# Substitutions in a minibinder modelled against an RskA domain protein

The target was the anti-sigma K factor RskA C-terminal domain-containing protein of Paenibacillus sp. DMB5.

Target sequence: MLIYTSQLRQDIDQLQRQVAVSSGPLQGIKVNESVVLSPAEVESAVKGLATIIADNSGTHLVVQAEGLPELTGTEVYQVWLIKGDVPQNAGTFVSQGGNGALYYTFEPQEYDTVAITLEPDDGGEAPRGQIVLAAPIKRG

Starting minibinder: SLTVRARAVRVGDLAFYLLEDDEGRPHAFALEGPFDDDDSEAEREARRRRLVEAARRVIPDADGYEATAMPMTDQDGNQYPFADFRRRRQ

In silico complex, binder last:
Amino acid sequence: MLIYTSQLRQDIDQLQRQVAVSSGPLQGIKVNESVVLSPAEVESAVKGLATIIADNSGTHLVVQAEGLPELTGTEVYQVWLIKGDVPQNAGTFVSQGGNGALYYTFEPQEYDTVAITLEPDDGGEAPRGQIVLAAPIKRG
Amino acid sequence: SLTVRARAVRVGDLAFYLLEDDEGRPHAFALEGPFDDDDSEAEREARRRRLVEAARRVIPDADGYEATAMPMTDQDGNQYPFADFRRRRQ
Repeated sequence: MLIYTSQLRQDIDQLQRQVAVSSGPLQGIKVNESVVLSPAEVESAVKGLATIIADNSGTHLVVQAEGLPELTGTEVYQVWLIKGDVPQNAGTFVSQGGNGALYYTFEPQEYDTVAITLEPDDGGEAPRGQIVLAAPIKRG
Repeated sequence: SLTVRARAVRVGDLAFYLLEDDEGRPHAFALEGPFDDDDSEAEREARRRRLVEAARRVIPDADGYEATAMPMTDQDGNQYPFADFRRRRQ
């Protein structure tokens, strides 16, 4: 009963946002691409998902991963958006209990590949370590 | 790679995303605005718990999902409350 009422409010709120933007083509939150990341090693238990979201504040990458190997020392995981042979640093994260996530906001641009590497530190502007997860990005 | 349908859902001040694969099996994550630099660890933990509970109220068949609150950072080093909901394996 309360869940039903909450879902109706969600639907109404969504429509109201659409109406508020409606003097031209309707604009809202739009998922451009969501891809399952493939482990670089066939036997790896590492899993991940990358989602690209467009909204009024920009284009956002949400990366989440599980089963990540434990880091030592100054190691980090680093996320890359790659076009051709040019990597864009999307940021670094550390894992907790094998889990980690990253949020990256960027100007609209088409990328070919998303990848996560294991890096010795957070100071690299290009990949130096092993690829842990990667996937091609489809054009929508 | 798997094609995923997704939609944004708003519950009060929370924004989160529901993802469905081509077979209609839901997967979800939820996030809200970043922590303040001066938030204590107790405040951050309480906010992560509230995020999980809020998302469970709107995810259909929430008992079928394992919820994991996990760290999320952005390119500027800000941390966000984030929760992932994955289908329980048999």

Every structure and binding outcome here came from computation rather than experiment.

## Step 1: leucine in place of Ala8, methionine in place of Gln75

The binder's Ala8 lay against target Ile29, while its Gln75 met target Tyr104 and hydrogen-bonded to the Thr105 backbone. What followed for predicted binding was impairment, so the starting design remained the parent. Leu8 only grazed Ile29. Met75 touched target Ala90 and Tyr104 but lost the hydrogen bond, a plausible cost of removing the amide.

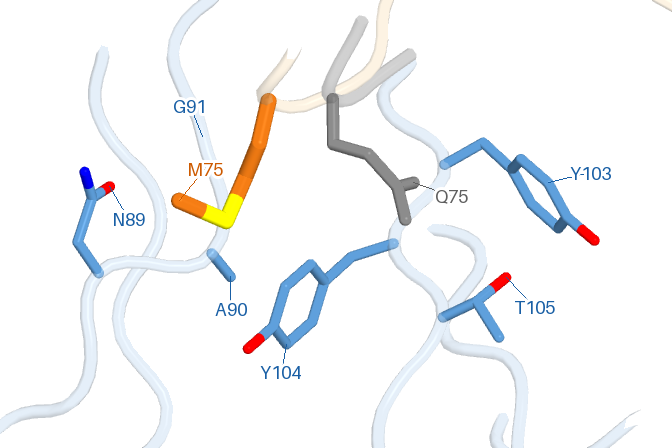
Methionine in place of Gln75 near target Ala90, Tyr104 and Thr105, with the old side chain gray, the new orange and target residues blue. The close-ups each come from a single predicted structure, whose polar contacts are dashed; the text goes by what most predictions agree on, which may be fewer bonds.

## Step 2: tryptophan in place of Arg10, valine in place of Phe82

Arg10 had no stable partner, whereas Phe82 covered target Val62, Gln64 and Ala101. The computed verdict was a large loss, and the parent stayed. The variant could not be placed reliably. Valine may have left that patch underfilled, although the tryptophan could also have been responsible.

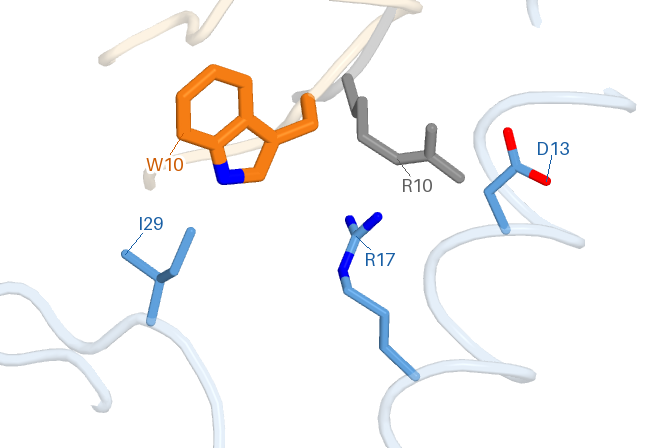
Tryptophan in place of Arg10, laid onto the parent's pose, near target Asp13, Arg17 and Ile29.

## Step 3: methionine in place of Tyr80

Tyr80 rested on target Tyr103. The substitution rendered the binder more potent in the prediction, making it the new parent. Met80 kept that contact as the binder moved. Binder Leu31 reached Tyr103 as Asp74 withdrew, Gln75 formed a backbone hydrogen bond with it, and Val9 met target Val19. A slimmer, flexible side chain probably let the binder settle around the target's ring.

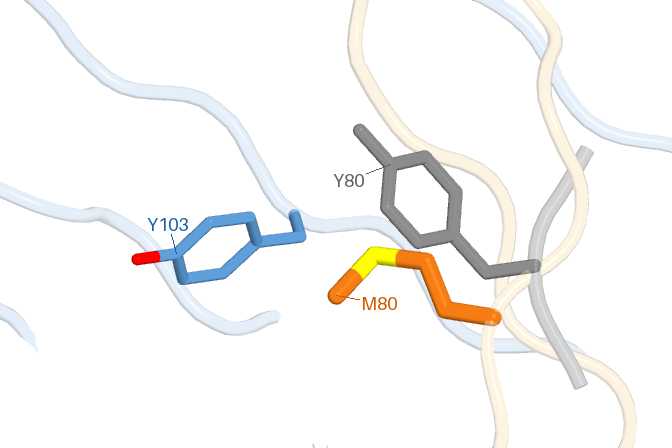
Methionine in place of Tyr80 beside target Tyr103.

## Step 4: phenylalanine in place of both His27 and Met70

His27 grazed target Leu49, and Met70 touched target Asn99. Introduced together, the substitutions were a predicted improvement and were carried forward. Phe27 now lay against Leu49 and Phe70 spanned target Asn99 and Gly100, although binder Val9 left target Val19 and binder Asp84 neared the similarly charged target Glu66. Broader nonpolar contact probably helped, but neither ring was tried alone.

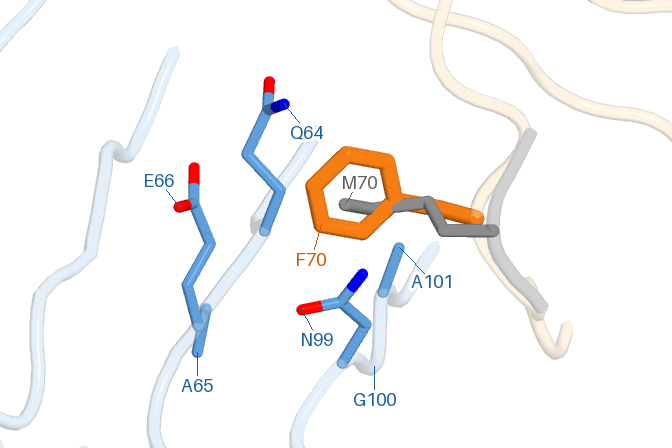
Phenylalanine in place of Met70 near target Glu66, Asn99 and Gly100.

## Step 5: lysine in place of Ala6, aspartate in place of Glu20

Ala6 brushed target Val31, and Glu20 had no lasting contact. No net effect on binding was predicted, and the parent was retained. Lys6 formed a salt bridge with target Glu33, while Asp20 skimmed target Ser34. Charged groups give up water to pair, which may have cancelled the benefit.

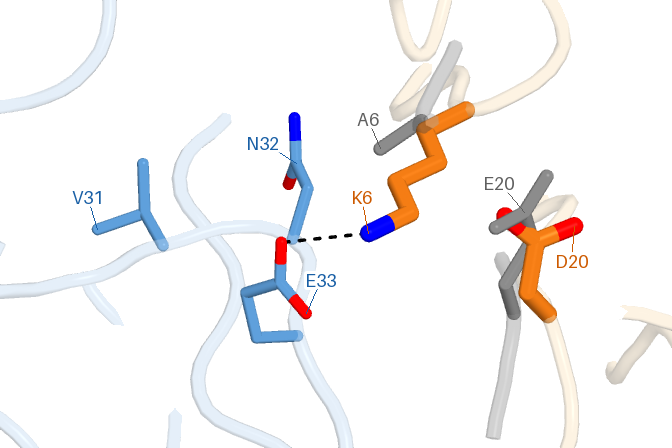
Lysine in place of Ala6 and aspartate in place of Glu20, with target Val31, Asn32 and Glu33.

## Step 6: asparagine in place of Ala8, tryptophan in place of Phe82

Ala8 contacted target Ile29, and Phe82 target Gln64 and Ala101. The modelled verdict was a large loss, and both substitutions were dropped. Asn8 only skimmed target Ser22 to Gly24 and Ile29, Trp82 found no additional partners, and binder Phe27 left target Leu49. Either larger side chain may have displaced the binder.

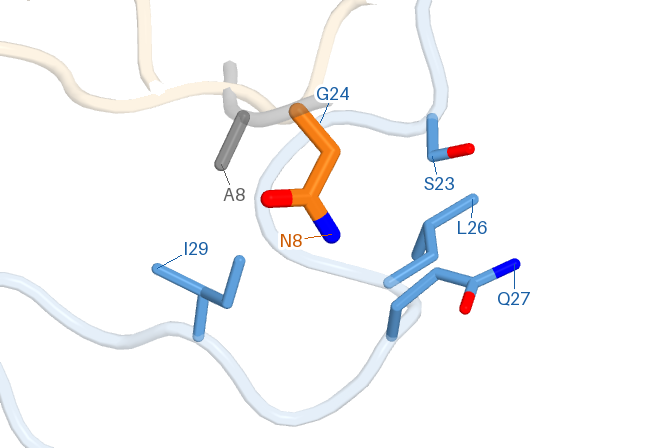
Asparagine in place of Ala8 near target Ser23, Gly24 and Ile29.

## Step 7: histidine in place of Tyr17, tryptophan in place of Phe29

Tyr17 lay on target Ile53 and hydrogen-bonded to target Asp55, while Phe29 met target Val62. The pair left the binder far less potent than the parent in the prediction. His17 traded both partners for target Ile29, and Trp29 touched Ile53 and Val62. The lost hydrogen bond and crowding by tryptophan were both possible causes.

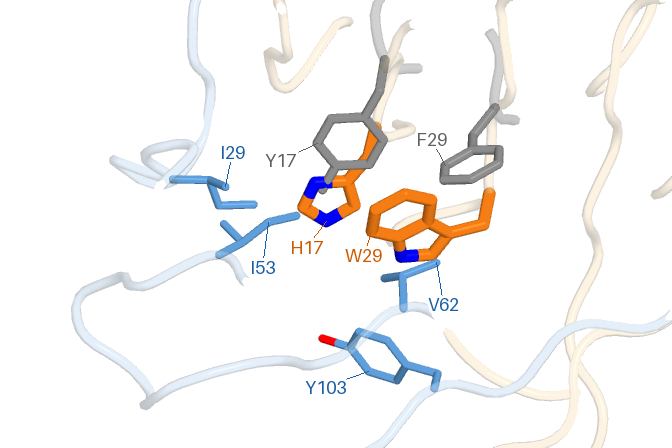
Tryptophan in place of Phe29 and histidine in place of Tyr17 near target Ile29, Ile53 and Val62, with the parent laid onto the new pose.

## Step 8: tyrosine in place of Leu19, lysine in place of Met72

Leu19 touched target Thr51, and Met72 lay along target Ala101, Leu102 and Tyr103. Together the substitutions were a large setback for predicted binding and were discarded. Tyr19 reached target Leu49 and hydrogen-bonded to Thr51, but Lys72 made only glancing contacts, and binder Thr73 lost its backbone bond to Ala101. A charge on this largely nonpolar stretch probably disturbed the pairing of binder and target strands.

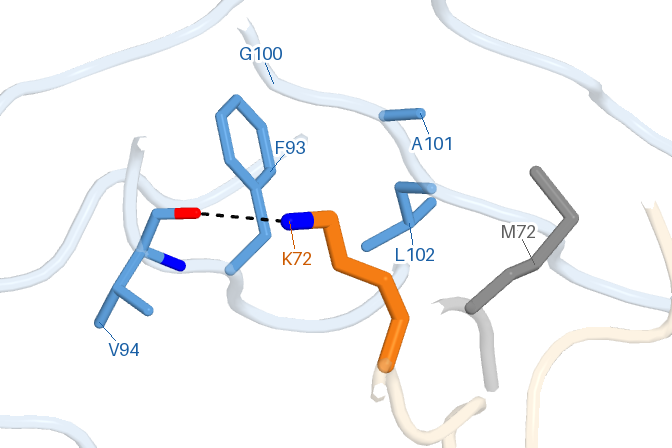
Lysine in place of Met72 near target Phe93, Ala101 and Leu102, with the parent laid onto the new pose.

## Step 9: glutamate in place of Asp22, glutamine in place of Glu53

Asp22, in a loop, touched target Val36, while the helical Glu53 had no regular partner. Predicted binding was impaired, and the parent stayed. Neither new residue held a target contact, so losing Val36 was the only evident explanation, and a tentative one.

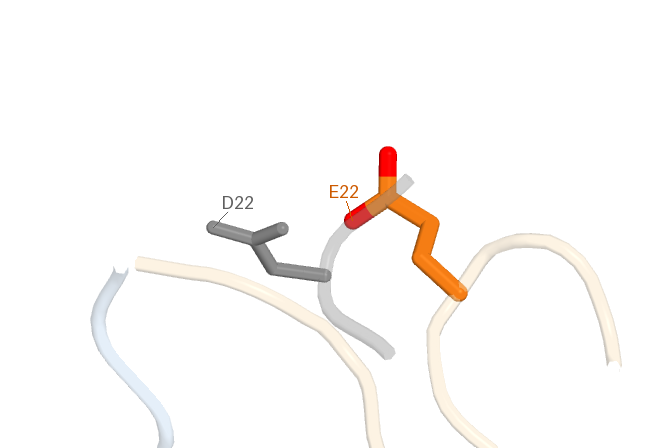
Glutamate in place of Asp22, with the parent laid onto the new pose and no target residue close enough to draw.

## Step 10: valine in place of Ala8, tryptophan in place of Phe27

Ala8 sat against target Ile29, and Phe27 against target Leu49. The computed verdict was neutral, leaving the parent unchanged. Val8 grazed target Asp55, Trp27 moved to target Ser34, and the binder's N-terminus gained backbone hydrogen bonds with target Asn32 and Ser34. These gains may have balanced the lost nonpolar contacts.

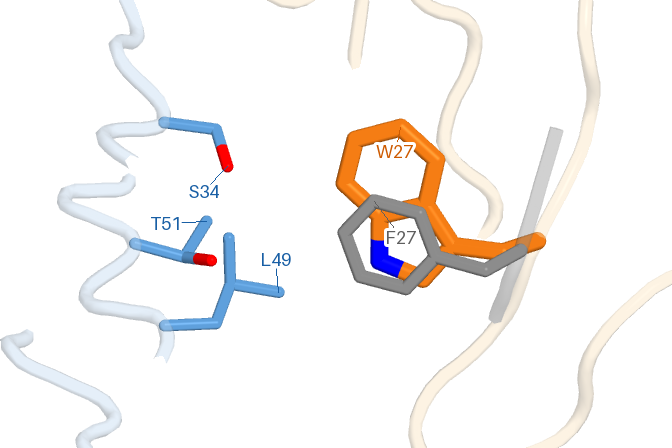
Tryptophan in place of Phe27 near target Ser34, Leu49 and Thr51.

## Step 11: serine in place of Phe29, glutamate in place of Arg57

Phe29 covered target Val62, and Arg57 had no consistent contact. The pair rendered the binder less potent in the model and was not kept. Glu57 reached target Ile12 and Gln16, but Ser29 merely brushed target Gln64. Serine was probably too small and polar to cover Val62.

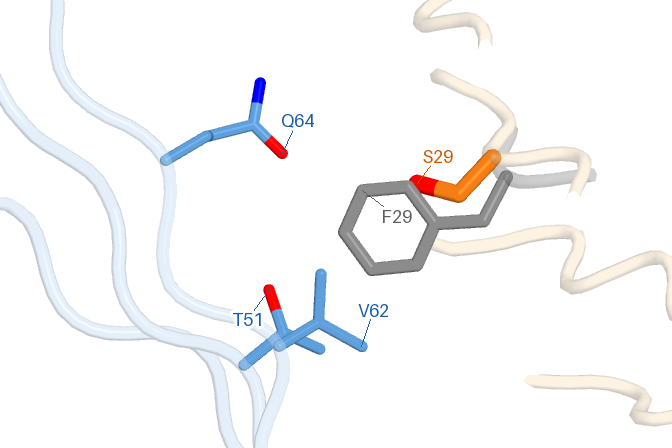
Serine in place of Phe29 near target Thr51, Val62 and Gln64.

## Step 12: phenylalanine in place of Arg7, glutamate in place of Arg10

Arg7 skimmed target Ser23 and Gly24, while Arg10 lacked a stable partner. The substitutions were a predicted setback, and the parent was retained. Phe7 met target Leu15, Gln16 and Val19, and Glu10 stayed unengaged. These contacts did not explain the loss.

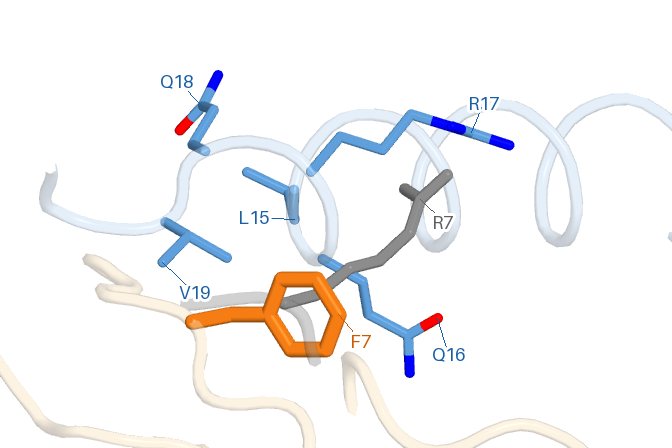
Phenylalanine in place of Arg7 near target Leu15, Gln16 and Val19, with the parent laid onto the new pose.

## Step 13: leucine in place of Phe70, glycine in place of Asp74

Phe70 spanned target Asn99 and Gly100, and Asp74 grazed target Tyr103. Severe impairment of predicted binding followed, so neither substitution was kept. Leu70 retained only Asn99, Gly74 still grazed Tyr103, and binder Gln75 lost its backbone bond to that tyrosine. Glycine may have loosened the strand, while leucine covered less surface.

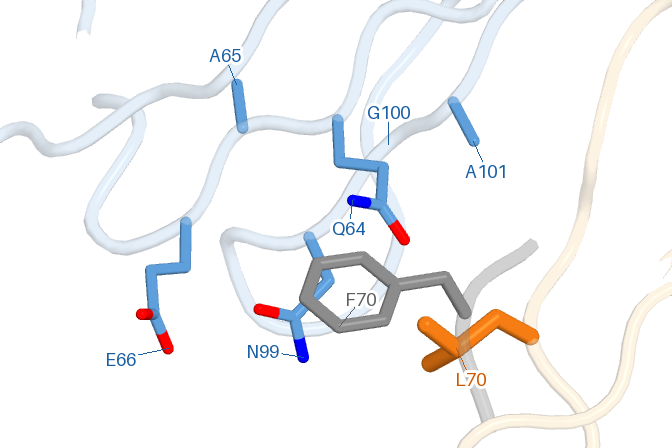
Leucine in place of Phe70 near target Asn99, Gly100 and Ala101.

## Step 14: tyrosine in place of Arg7

Arg7 lay in light contact with target Ser23 and Gly24. The modelled verdict was neutral, and the parent stayed. Tyr7 rested against Ser23, a small polar residue that presumably offered the ring little to bury.

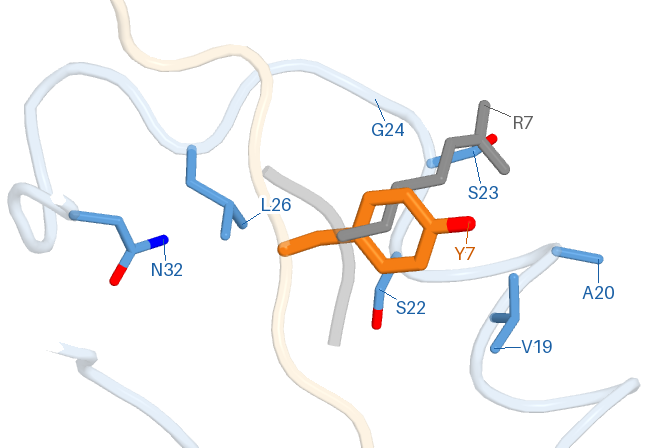
Tyrosine in place of Arg7 near target Ser22, Ser23 and Gly24.

## Step 15: leucine in place of Met72, valine in place of Thr73

Met72 lined target Ala101 to Tyr103, while Thr73 touched target Phe93 and formed backbone hydrogen bonds with Ala101 and Tyr103. The pair left the binder far less potent in the prediction and was discarded. No dependable binding arrangement emerged. Leucine's branching or the loss of threonine's hydroxyl may have spoiled a close fit.

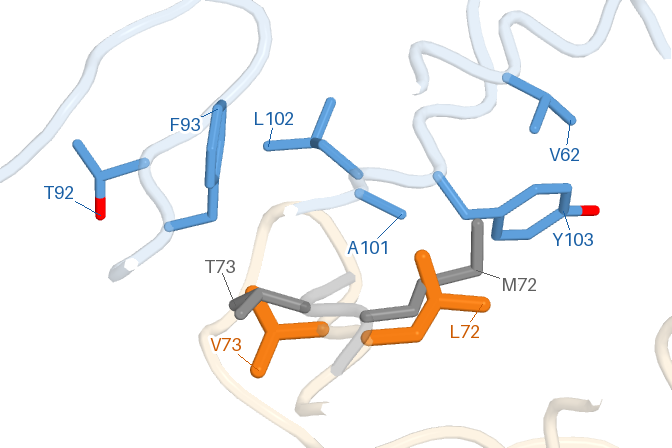
Valine in place of Thr73 and leucine in place of Met72 near target Phe93, Ala101 and Tyr103.

## Step 16: asparagine in place of Thr3, leucine in place of Phe29

Thr3 had no lasting partner, and Phe29 contacted target Val62. Introduced together, the substitutions improved predicted binding and gave a new parent. Asn3 remained unengaged and Leu29 kept Val62. As the binder shifted, its Val9 reached target Leu15 and its Arg10 hydrogen-bonded to target Ser57 and Tyr103. A smaller, still hydrophobic residue at position 29 perhaps allowed a closer approach, although leucine was not tried alone.

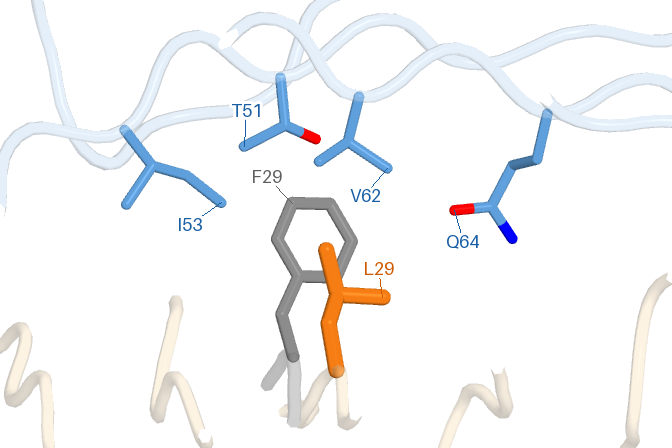
Leucine in place of Phe29 near target Ile53, Val62 and Gln64.

## Step 17: isoleucine in place of Leu2, glycine in place of Ala83

Neither Leu2 nor Ala83 had a regular target contact. Impairment of binding was predicted, and the parent stayed. The binder adopted a different pose, with Ile2 forming a backbone hydrogen bond to target Ser34. Gly83 had no partner but may have weakened the strand bearing binder Phe82 and Asp84.

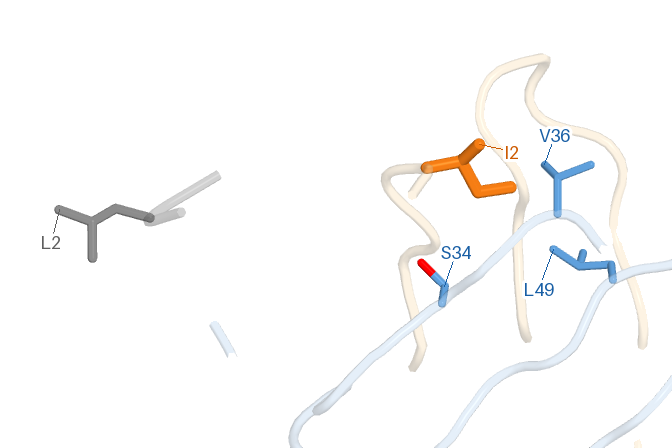
Isoleucine in place of Leu2 near target Ser34, Val36 and Leu49, with the parent laid onto the new pose.

## Step 18: isoleucine in place of Leu2, arginine in place of Tyr17

Leu2 was unengaged, while Tyr17 lay against target Ile53 and Asp55, hydrogen-bonding to the latter. The computed verdict was a loss, and the parent was retained. Ile2 again bonded to the target's Ser34 backbone. Arg17 formed a salt bridge with Asp55 but left Ile53, and binder Arg10 lost its own bridge to Asp55 and its bond to target Ser57. The two arginines may have competed for one carboxylate.

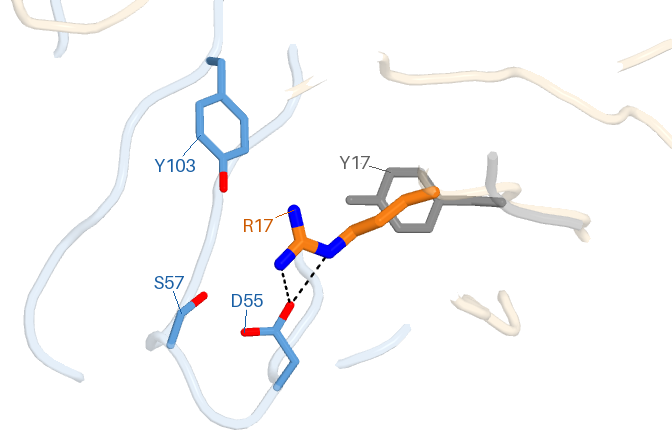
Arginine in place of Tyr17, with the parent laid onto the new pose, near target Asp55, Ser57 and Tyr103.

## The final design

The best design came from step 16. It carried asparagine in place of Thr3, leucine in place of Phe29, methionine in place of Tyr80 and phenylalanine in place of both His27 and Met70. Its interface was confidently modelled, and it was predicted to bind far better than the starting design.

Final sequence: SLNVRARAVRVGDLAFYLLEDDEGRPFALALEGPFDDDDSEAEREARRRRLVEAARRVIPDADGYEATAFPMTDQDGNQMPFADFRRRRQ

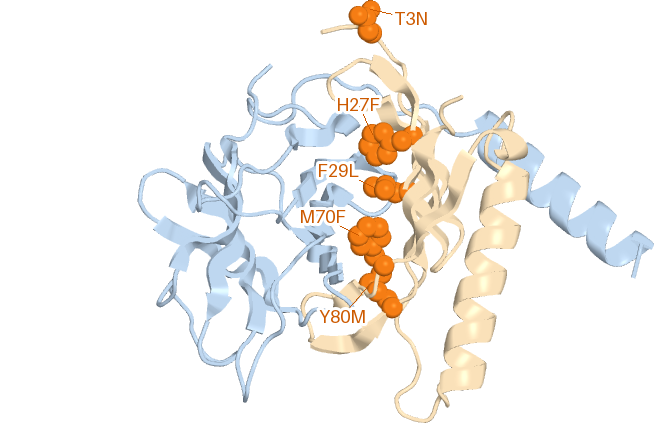
The final complex, with the target pale blue, the binder pale orange and side chains differing from the start as orange spheres.

## What the predictions favored

The predictions favored a binder whose residues 71 to 75 paired backbone to backbone with target Ala101 and Tyr103, retaining Met72, Thr73 and Gln75. Around this segment, they favored phenylalanine at binder position 70 near target Asn99, phenylalanine at 82 over target Val62, Gln64 and Ala101, and flexible methionine at 80 against target Tyr103.

Elsewhere, they favored nonpolar side chains of matching size, with binder Phe27 on target Leu49 and binder Leu29 on target Val62. Target Asp55 was best served by binder Tyr17, which also covered target Ile53, together with binder Arg10.

Designs fared worse in the models with a charge at position 72, serine or tryptophan at 29, valine or tryptophan at 82, histidine or arginine at 17, or glycine in the strands at 74 and 83. Each came paired with another substitution, so these cautions remained inferences.